Engineer: The target is a PepSY domain-containing protein from Mycobacteriales: MRTAAGDVPNGRVFDVELETDDGRQVFDIKVASGGDEVKVLVDQPGEQVIRKNQSDRPSDDVAKVETAGIDAERALEVAAEREPEAKLSEMEIDTNRDGVLIWQVELVRADGSDVEIDIDAHSGAVVGTDQG

The starting minibinder is: SEELERAYKKIEREVNAEAKEFRKYVRANPEKYEKLDDNAGVAMFIAARYADKLRELKEKLAQ

Co-folded model of the target and the binder:
């Protein structure tokens, strides 16, 4: 992720989930940071950190995201181009059954139907879709 | 401790300010971000930056 200020975070997001915490929607986000896994809750508008936790035992996904060629924001962009009216419900880095590293991006359409878009984590190419 | 809690609150303020600047950038560049869920994009930026600052703090405390 790059901003106009030129600063790019070193942390690598590998899991995003929109969920409800105490009656409000939050983003539950896992970040790979120096080999560690940090879980950060951010309010739904994306304006405020609510809570953070560091994992005692980082998952295998930390190593996976360190090898990715595209980051989570790029993967979300690719998915949104395919489904411009759908909204993110969750996404994560994973290895599919063919051994390909992918971003799995789950979106929810206005009618409540789900779509999953699988994106090659090295090339950014869409390699699969799944309708609910 | 009180000192550690102050450090965490300082990090939160810094990240929240950076998030405001990032959202201004997003709004100023609608062609880049028109199809992105910009709430999720800003949230990912905040989380990654917060993790960076936590790592820096831990490194200072480990000396």
């Amino acid at each position: 992720m790059r901003t106009a200020a030129g600063d790019v975070p070193n942390g690598r997001v590998f899991d995003v989930e929109l969920e409800t915490d105490d009656g409000r929607q939050v983003f539950d986000i896992k970040v790979a940071s120096g080999g560690d896994e940090v879980k950060v809750l951010v309010d739904q508008p994306g304006e405020q950190v609510i809570r953070k936790n560091q994992s005692d035992r980082p998952s295998d996904d930390v190593a996976k995201v360190e090898t990715a060629g595209i980051d989570a924001e790029r993967a979300l962009e690719v998915a949104a181009e395919r489904e411009p009216e759908a909204k993110l419900s969750e996404m994560e880095i994973d290895t599919n059954r063919d051994g390909v590293l992918i971003w799995q991006v789950e979106l929810v359409r206005a009618d409540g139907s789900d779509v999953e878009i699988d994106i090659d984590a090295h090339s950014g190419a869409v390699v699969g879709t799944d309708q609910g | 401790s009180e000192e550690l809690e102050r450090a965490y609150k300082k990090i939160e303020r810094e990240v929240n300010a950076e998030a405001k600047e990032f959202r201004k950038y997003v709004r100023a560049n609608p062609e880049k971000y028109e199809k992105l869920d910009d709430n999720a994009g800003v949230a990912m930026f905040i989380a990654a930056r917060y993790a960076d600052k936590l790592r820096e703090l831990k490194e200072k405390l480990a000396q």

Where does it sit?

Analyst: All structures and binding effects here are predicted, not measured. The binder's third helix lies across hydrophobic target strands bearing Val13, Val16, Phe27, Ile29, Val31, Val40 and Val42. The target's Pro9 to Gly11 loop and its helix carrying Glu73 border this surface.

Engineer: In the binder's third helix, Met44 touches target Val13, Val16, Ala72 and Glu73, and Ala47 touches target Ile29 and Val40. How does Met44Trp + Ala47Ile fare?

Analyst: It is far inferior to the start by the score. No reliable complex emerges, perhaps because one or both larger side chains crowd the strands.

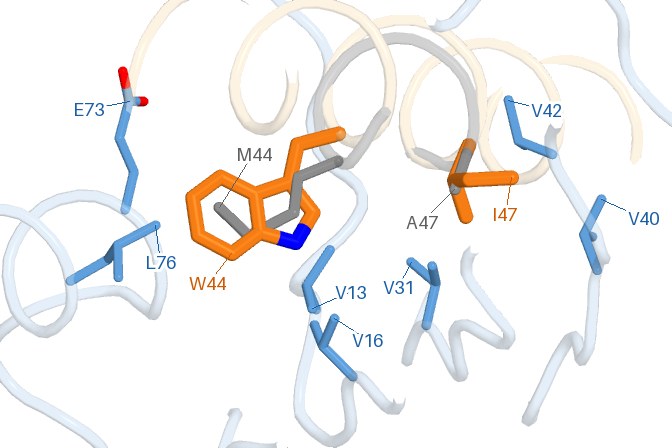
Met44Trp + Ala47Ile near target Val13, Val16 and Val40, with old side chains gray, new ones orange and target residues blue. Throughout, dashed lines are the polar contacts of just the one model drawn; the description keeps to bonds found in a majority of the models.

Engineer: And Tyr25Ile + Ala40Arg + Lys58Glu? Tyr25, in the first helix, meets target Ala4, Ala40 meets target Phe27, and Lys58 touches target Gln54 and forms a salt bridge with Asp36.

Analyst: This mutant is inferior. Arg40 adds a hydrogen bond to the target's Leu88 backbone, but Ile25 loses steady contact and Glu58 sits near target Asp36, where like charges may repel.

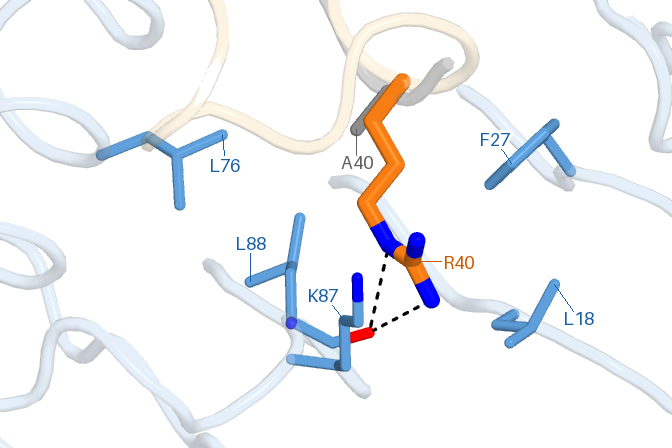
Ala40Arg beside target Phe27 and Leu88.

Engineer: What about Ala40Ser + Ile46Met? Ala40 rests on target Phe27, Ile46 on target Val42 and Gly46.

Analyst: Superior by the score, it becomes the best design so far. Both positions keep their contacts, and Met46 also reaches target Glu47 and Gln48. Its longer, flexible chain may help, though neither substitution is isolated.

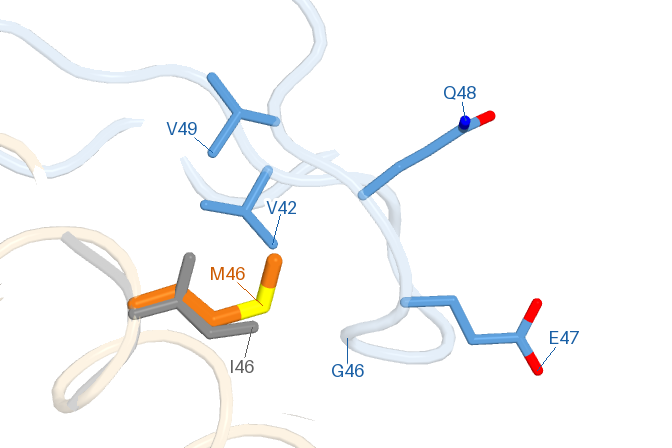
Ile46Met with target Val42, Glu47 and Gln48.

Engineer: On that background, Tyr25Lys + Met44Ile + Met46Lys? Tyr25 touches target Thr3 and Ala4, Met44 now also touches target Met1, and Met46 has that extended reach.

Analyst: The result is inferior. Lys25 hydrogen-bonds to the target's Ala5 backbone, but Ile44 keeps only target Val13 and Val16, and Lys46 only Val42. Lost methionine packing is a plausible cause.

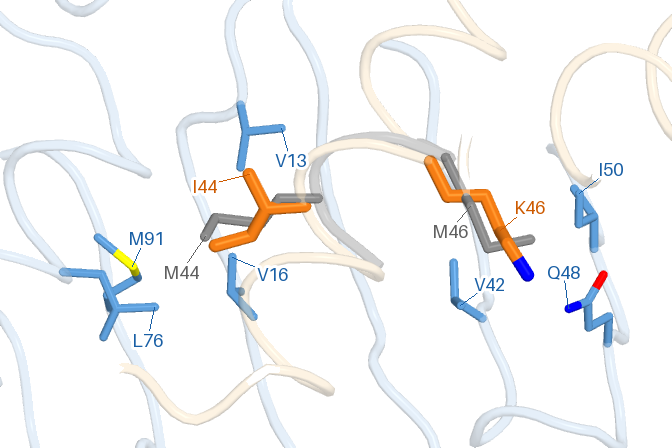
Met44Ile + Met46Lys near target Val13, Val16 and Val42.

Engineer: Take Tyr33Asn + Ala47Leu + Asp52Asn. Tyr33, in the second helix, grazes target Arg2 and Glu73, and Ala47 faces target Ile29 and Val40. Asp52 touches target Pro9 and Asn10 and hydrogen-bonds to the backbone of Asn10 and Gly11.

Analyst: By the score it is far inferior, and the binder cannot be placed reliably. Crowding at 47 or disturbed loop hydrogen bonds could be responsible.

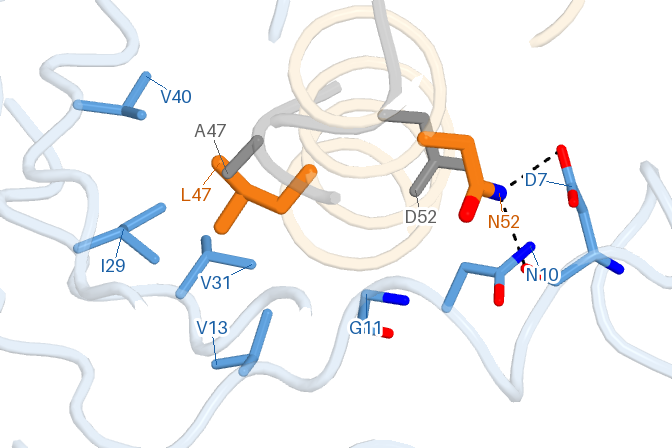
Ala47Leu + Asp52Asn with target Asn10, Gly11, Ile29 and Val40.

Engineer: Ala43 meets target Phe27 and Val42. Ala51 meets target Val31 and Val38, its backbone hydrogen-bonding to target Ser33. What does Ala43Met + Ala51Val do?

Analyst: It is inferior. Met43 adds target Val16 and Ile29, but the Ser33 bond disappears, and binder Asn39, Leu54 and Arg55 lose contacts. The extra bulk may lift the helix.

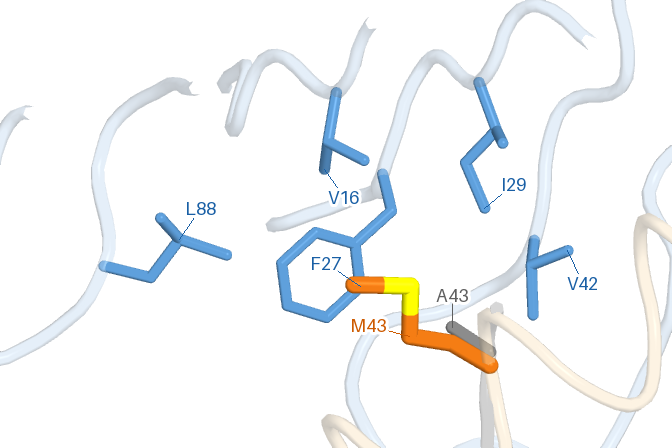
Ala43Met among target Val16, Phe27, Ile29 and Val42.

Engineer: And Ala48Lys alone, where alanine touches target Pro9 and Gly11?

Analyst: The score is essentially level. Lys48 touches target Gly11 and Val13 and forms a salt bridge with Glu73. Packing lost here and at binder Leu36 and Met44 may offset that.

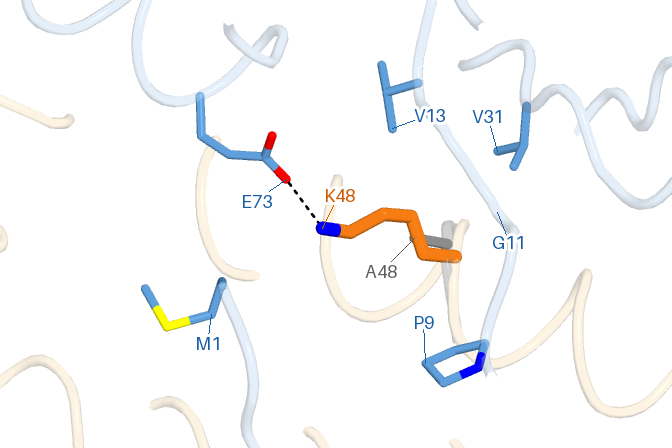
Ala48Lys with target Gly11, Val13 and Glu73.

Engineer: Lys35Arg + Lys58Met? Lys35, in a binder loop, touches target Glu81, while Lys58 engages target Asp36 and Gln54.

Analyst: Neither superior nor inferior. Arg35 only brushes target Ala80 and Met58 has no lasting contact, suggesting that these lysines contribute little.

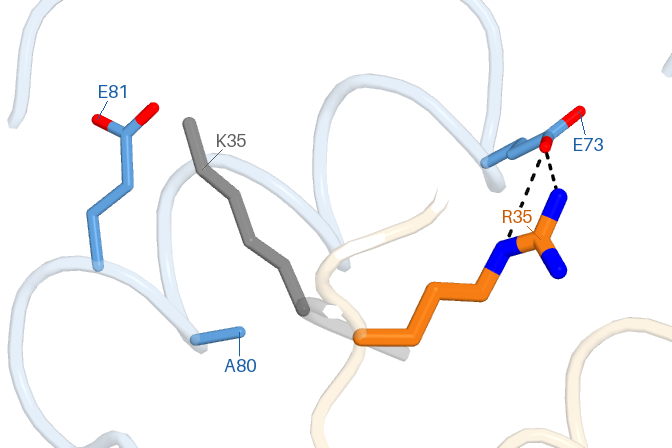
Lys35Arg near target Ala80 and Glu81.

Engineer: Consider Asn16Gln + Ala48Val + Tyr50Gln. Asn16, in the first helix, touches target Gln48 and hydrogen-bonds to the Val49 backbone. Ala48 meets target Pro9 and Gly11, and Tyr50 target Val49 and Lys52.

Analyst: It comes out about even. Gln16 loses the bond, Val48 adds target Met1, and Gln50 trades target Lys52 for Val40. Binder Glu12 gains a salt bridge to target Lys52, so gains and losses may cancel.

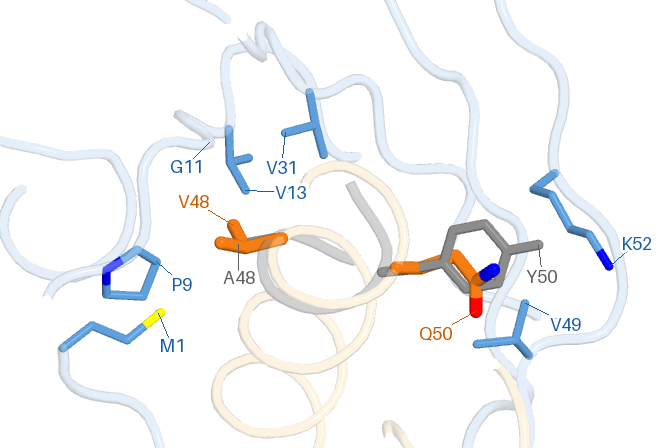
Ala48Val + Tyr50Gln with target Met1, Pro9, Val49 and Lys52.

Engineer: Gly41, early in the third helix, hardly reaches target Met1. What about Gly41Leu?

Analyst: This mutant is superior by the score and is carried forward. Leu41 lies against target Glu73, which binder Leu36 and Met44 no longer touch, and binder Asp37 gains a salt bridge with target Lys87. Leucine may fill a gap and steady the helix better than glycine.

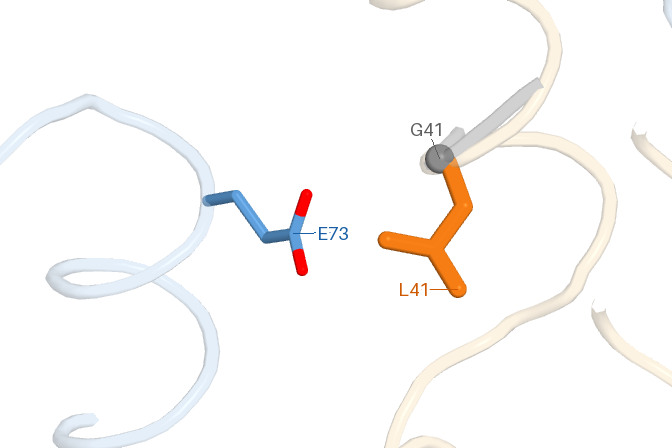
Gly41Leu beside target Glu73.

Engineer: How about Tyr25Gln + Phe45Tyr? Tyr25 contacts target Thr3 and Ala4, and Phe45 target Thr3 and Pro9.

Analyst: The score hardly moves. Gln25 skims target Ala5 and Tyr45 retains Pro9, so the Thr3 and Ala4 contacts seem dispensable.

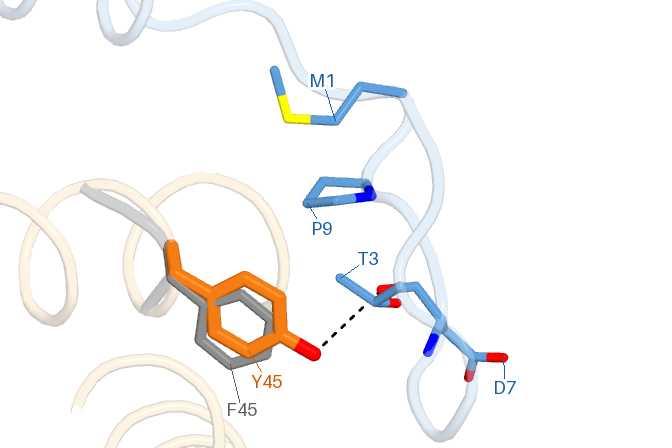
Phe45Tyr near target Thr3 and Pro9.

Engineer: Leu36Asn + Ala47Trp? The loop residue Leu36 rests on target Leu76 and Glu77, Ala47 on target Ile29 and Val40.

Analyst: It is inferior by a wide margin, with no dependable binding arrangement. Tryptophan probably cannot fit against the strands, though losing Leu36 may contribute.

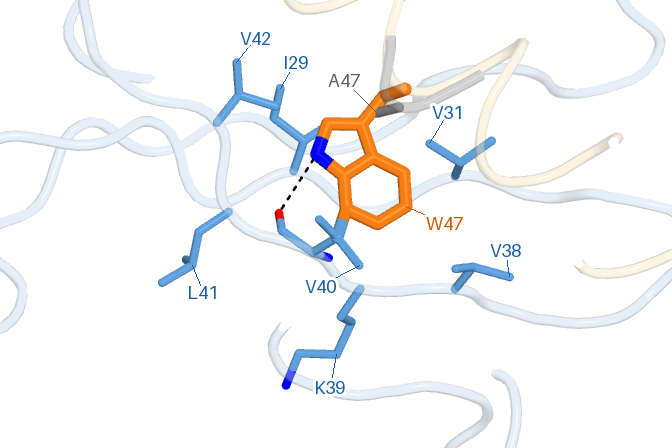
Ala47Trp with target Ile29, Val31 and Val40.

Engineer: And Leu36Trp + Asp52Met? Leu36 has those same partners, and Asp52 hydrogen-bonds to the target's Asn10 and Gly11 backbone.

Analyst: That one is inferior by the score. Trp36 touches target Glu73 and Glu77. Met52 still meets target Pro9 and Asn10 but loses the hydrogen bonds, a likely cost.

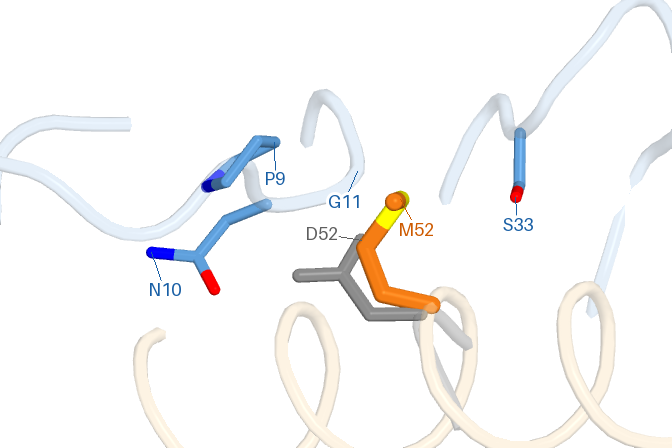
Asp52Met beside target Pro9, Asn10 and Gly11.

Engineer: What of Ala48Tyr + Asp52Pro, where both old residues contact the target's Pro9 to Gly11 loop?

Analyst: The mutant is far inferior. Tyr48 keeps only target Gly11, Pro52 just grazes target Ser33, and binder Phe45 and Arg49 lose target Pro9. Proline removes the loop hydrogen bonds and may distort the helix, while tyrosine may crowd the loop.

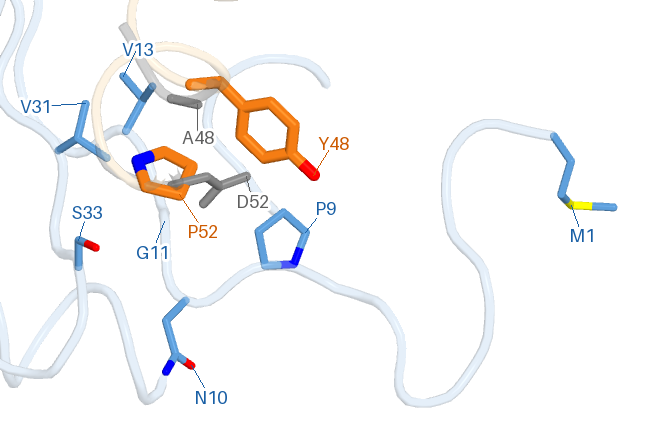
Ala48Tyr + Asp52Pro near target Pro9, Gly11 and Ser33.

Engineer: Ala19Gly + Tyr25Phe + Asp38Glu? In the first helix, Ala19 brushes target Gly46 and Tyr25 touches target Thr3 and Ala4. Asp38, in the third, has no steady partner.

Analyst: By the score it is superior, making it the best design so far. Phe25 moves to target Met1, while Gly19 and Glu38 make no steady contact. Binder Lys32 gains a salt bridge to target Glu73, and binder Arg23 a hydrogen bond to the target's Gly46 backbone, although the bridges to target Asp36 and Lys87 vanish. The contacts do not single out a cause.

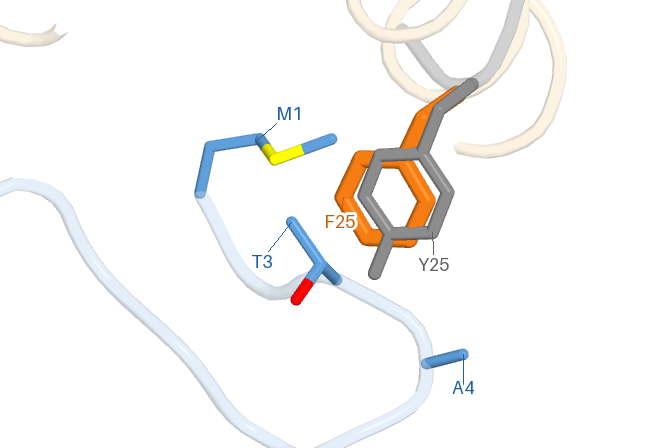
Tyr25Phe with target Met1, Thr3 and Ala4.

Engineer: And Glu5Arg + Arg55His? Glu5 has no regular target contact, and Arg55 touches target Gly34.

Analyst: It is about equal by the score. Arg5 stays unengaged. His55 keeps target Gly34 and hydrogen-bonds to Asp36, apparently for little net gain.

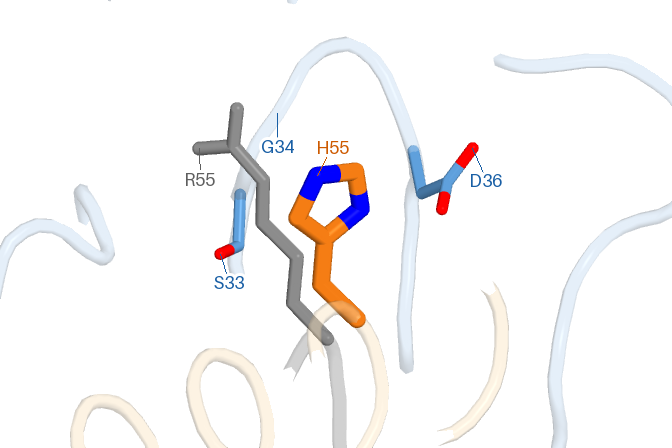
Arg55His near target Gly34 and Asp36.

Engineer: What about Asn16Asp + Ala47Leu? Asn16 engages target Gln48 and the Val49 backbone, and Ala47 still faces target Ile29 and Val40.

Analyst: It is far inferior, yielding no trustworthy complex. Every mutant enlarging Ala47 shares this result, which suggests a tight space, although each carries other substitutions.

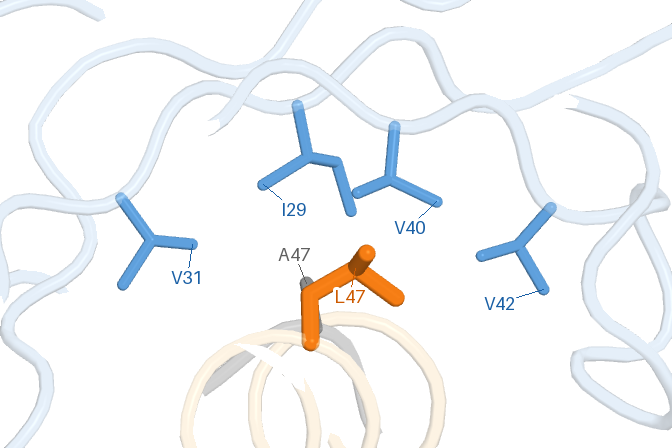
Ala47Leu among target Ile29, Val31, Val40 and Val42.

Engineer: Which design is best overall?

Analyst: The one carrying Ala19Gly + Tyr25Phe + Asp38Glu + Ala40Ser + Gly41Leu + Ile46Met, which is far superior to the start by the score and has a confidently predicted interface: SEELERAYKKIEREVNAEGKEFRKFVRANPEKYEKLDENSLVAMFMAARYADKLRELKEKLAQ

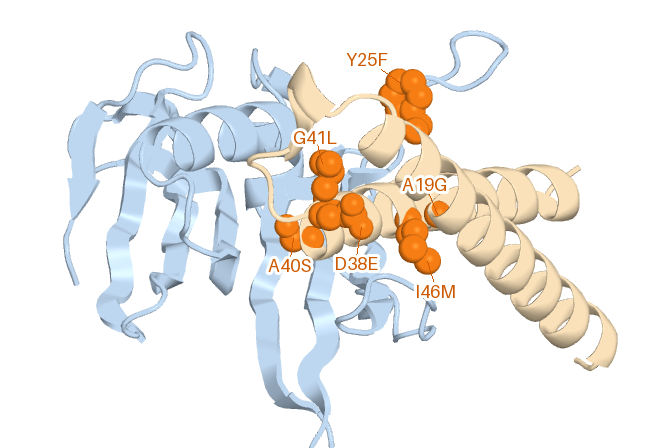
The final complex, with the target pale blue, the binder pale orange and side chains differing from the start as orange spheres.

Engineer: What does this target want from a binder?

Analyst: The predictions favor a third helix lying close to the target's hydrophobic strands, with small alanines at binder positions 43, 47 and 51 and flexible methionines at 44 and 46. They favor Leu41 against target Glu73, the only improvement isolated to one substitution, and Asp52 hydrogen-bonding to the target's Asn10 and Gly11 backbone. Binder positions 35 and 55 appear tolerant, and 48 accepts lysine or valine. Judging from combined substitutions, the predictions disfavor bulk at those three alanines, especially 47, methionine or proline at 52, and a negative charge at 58 beside target Asp36.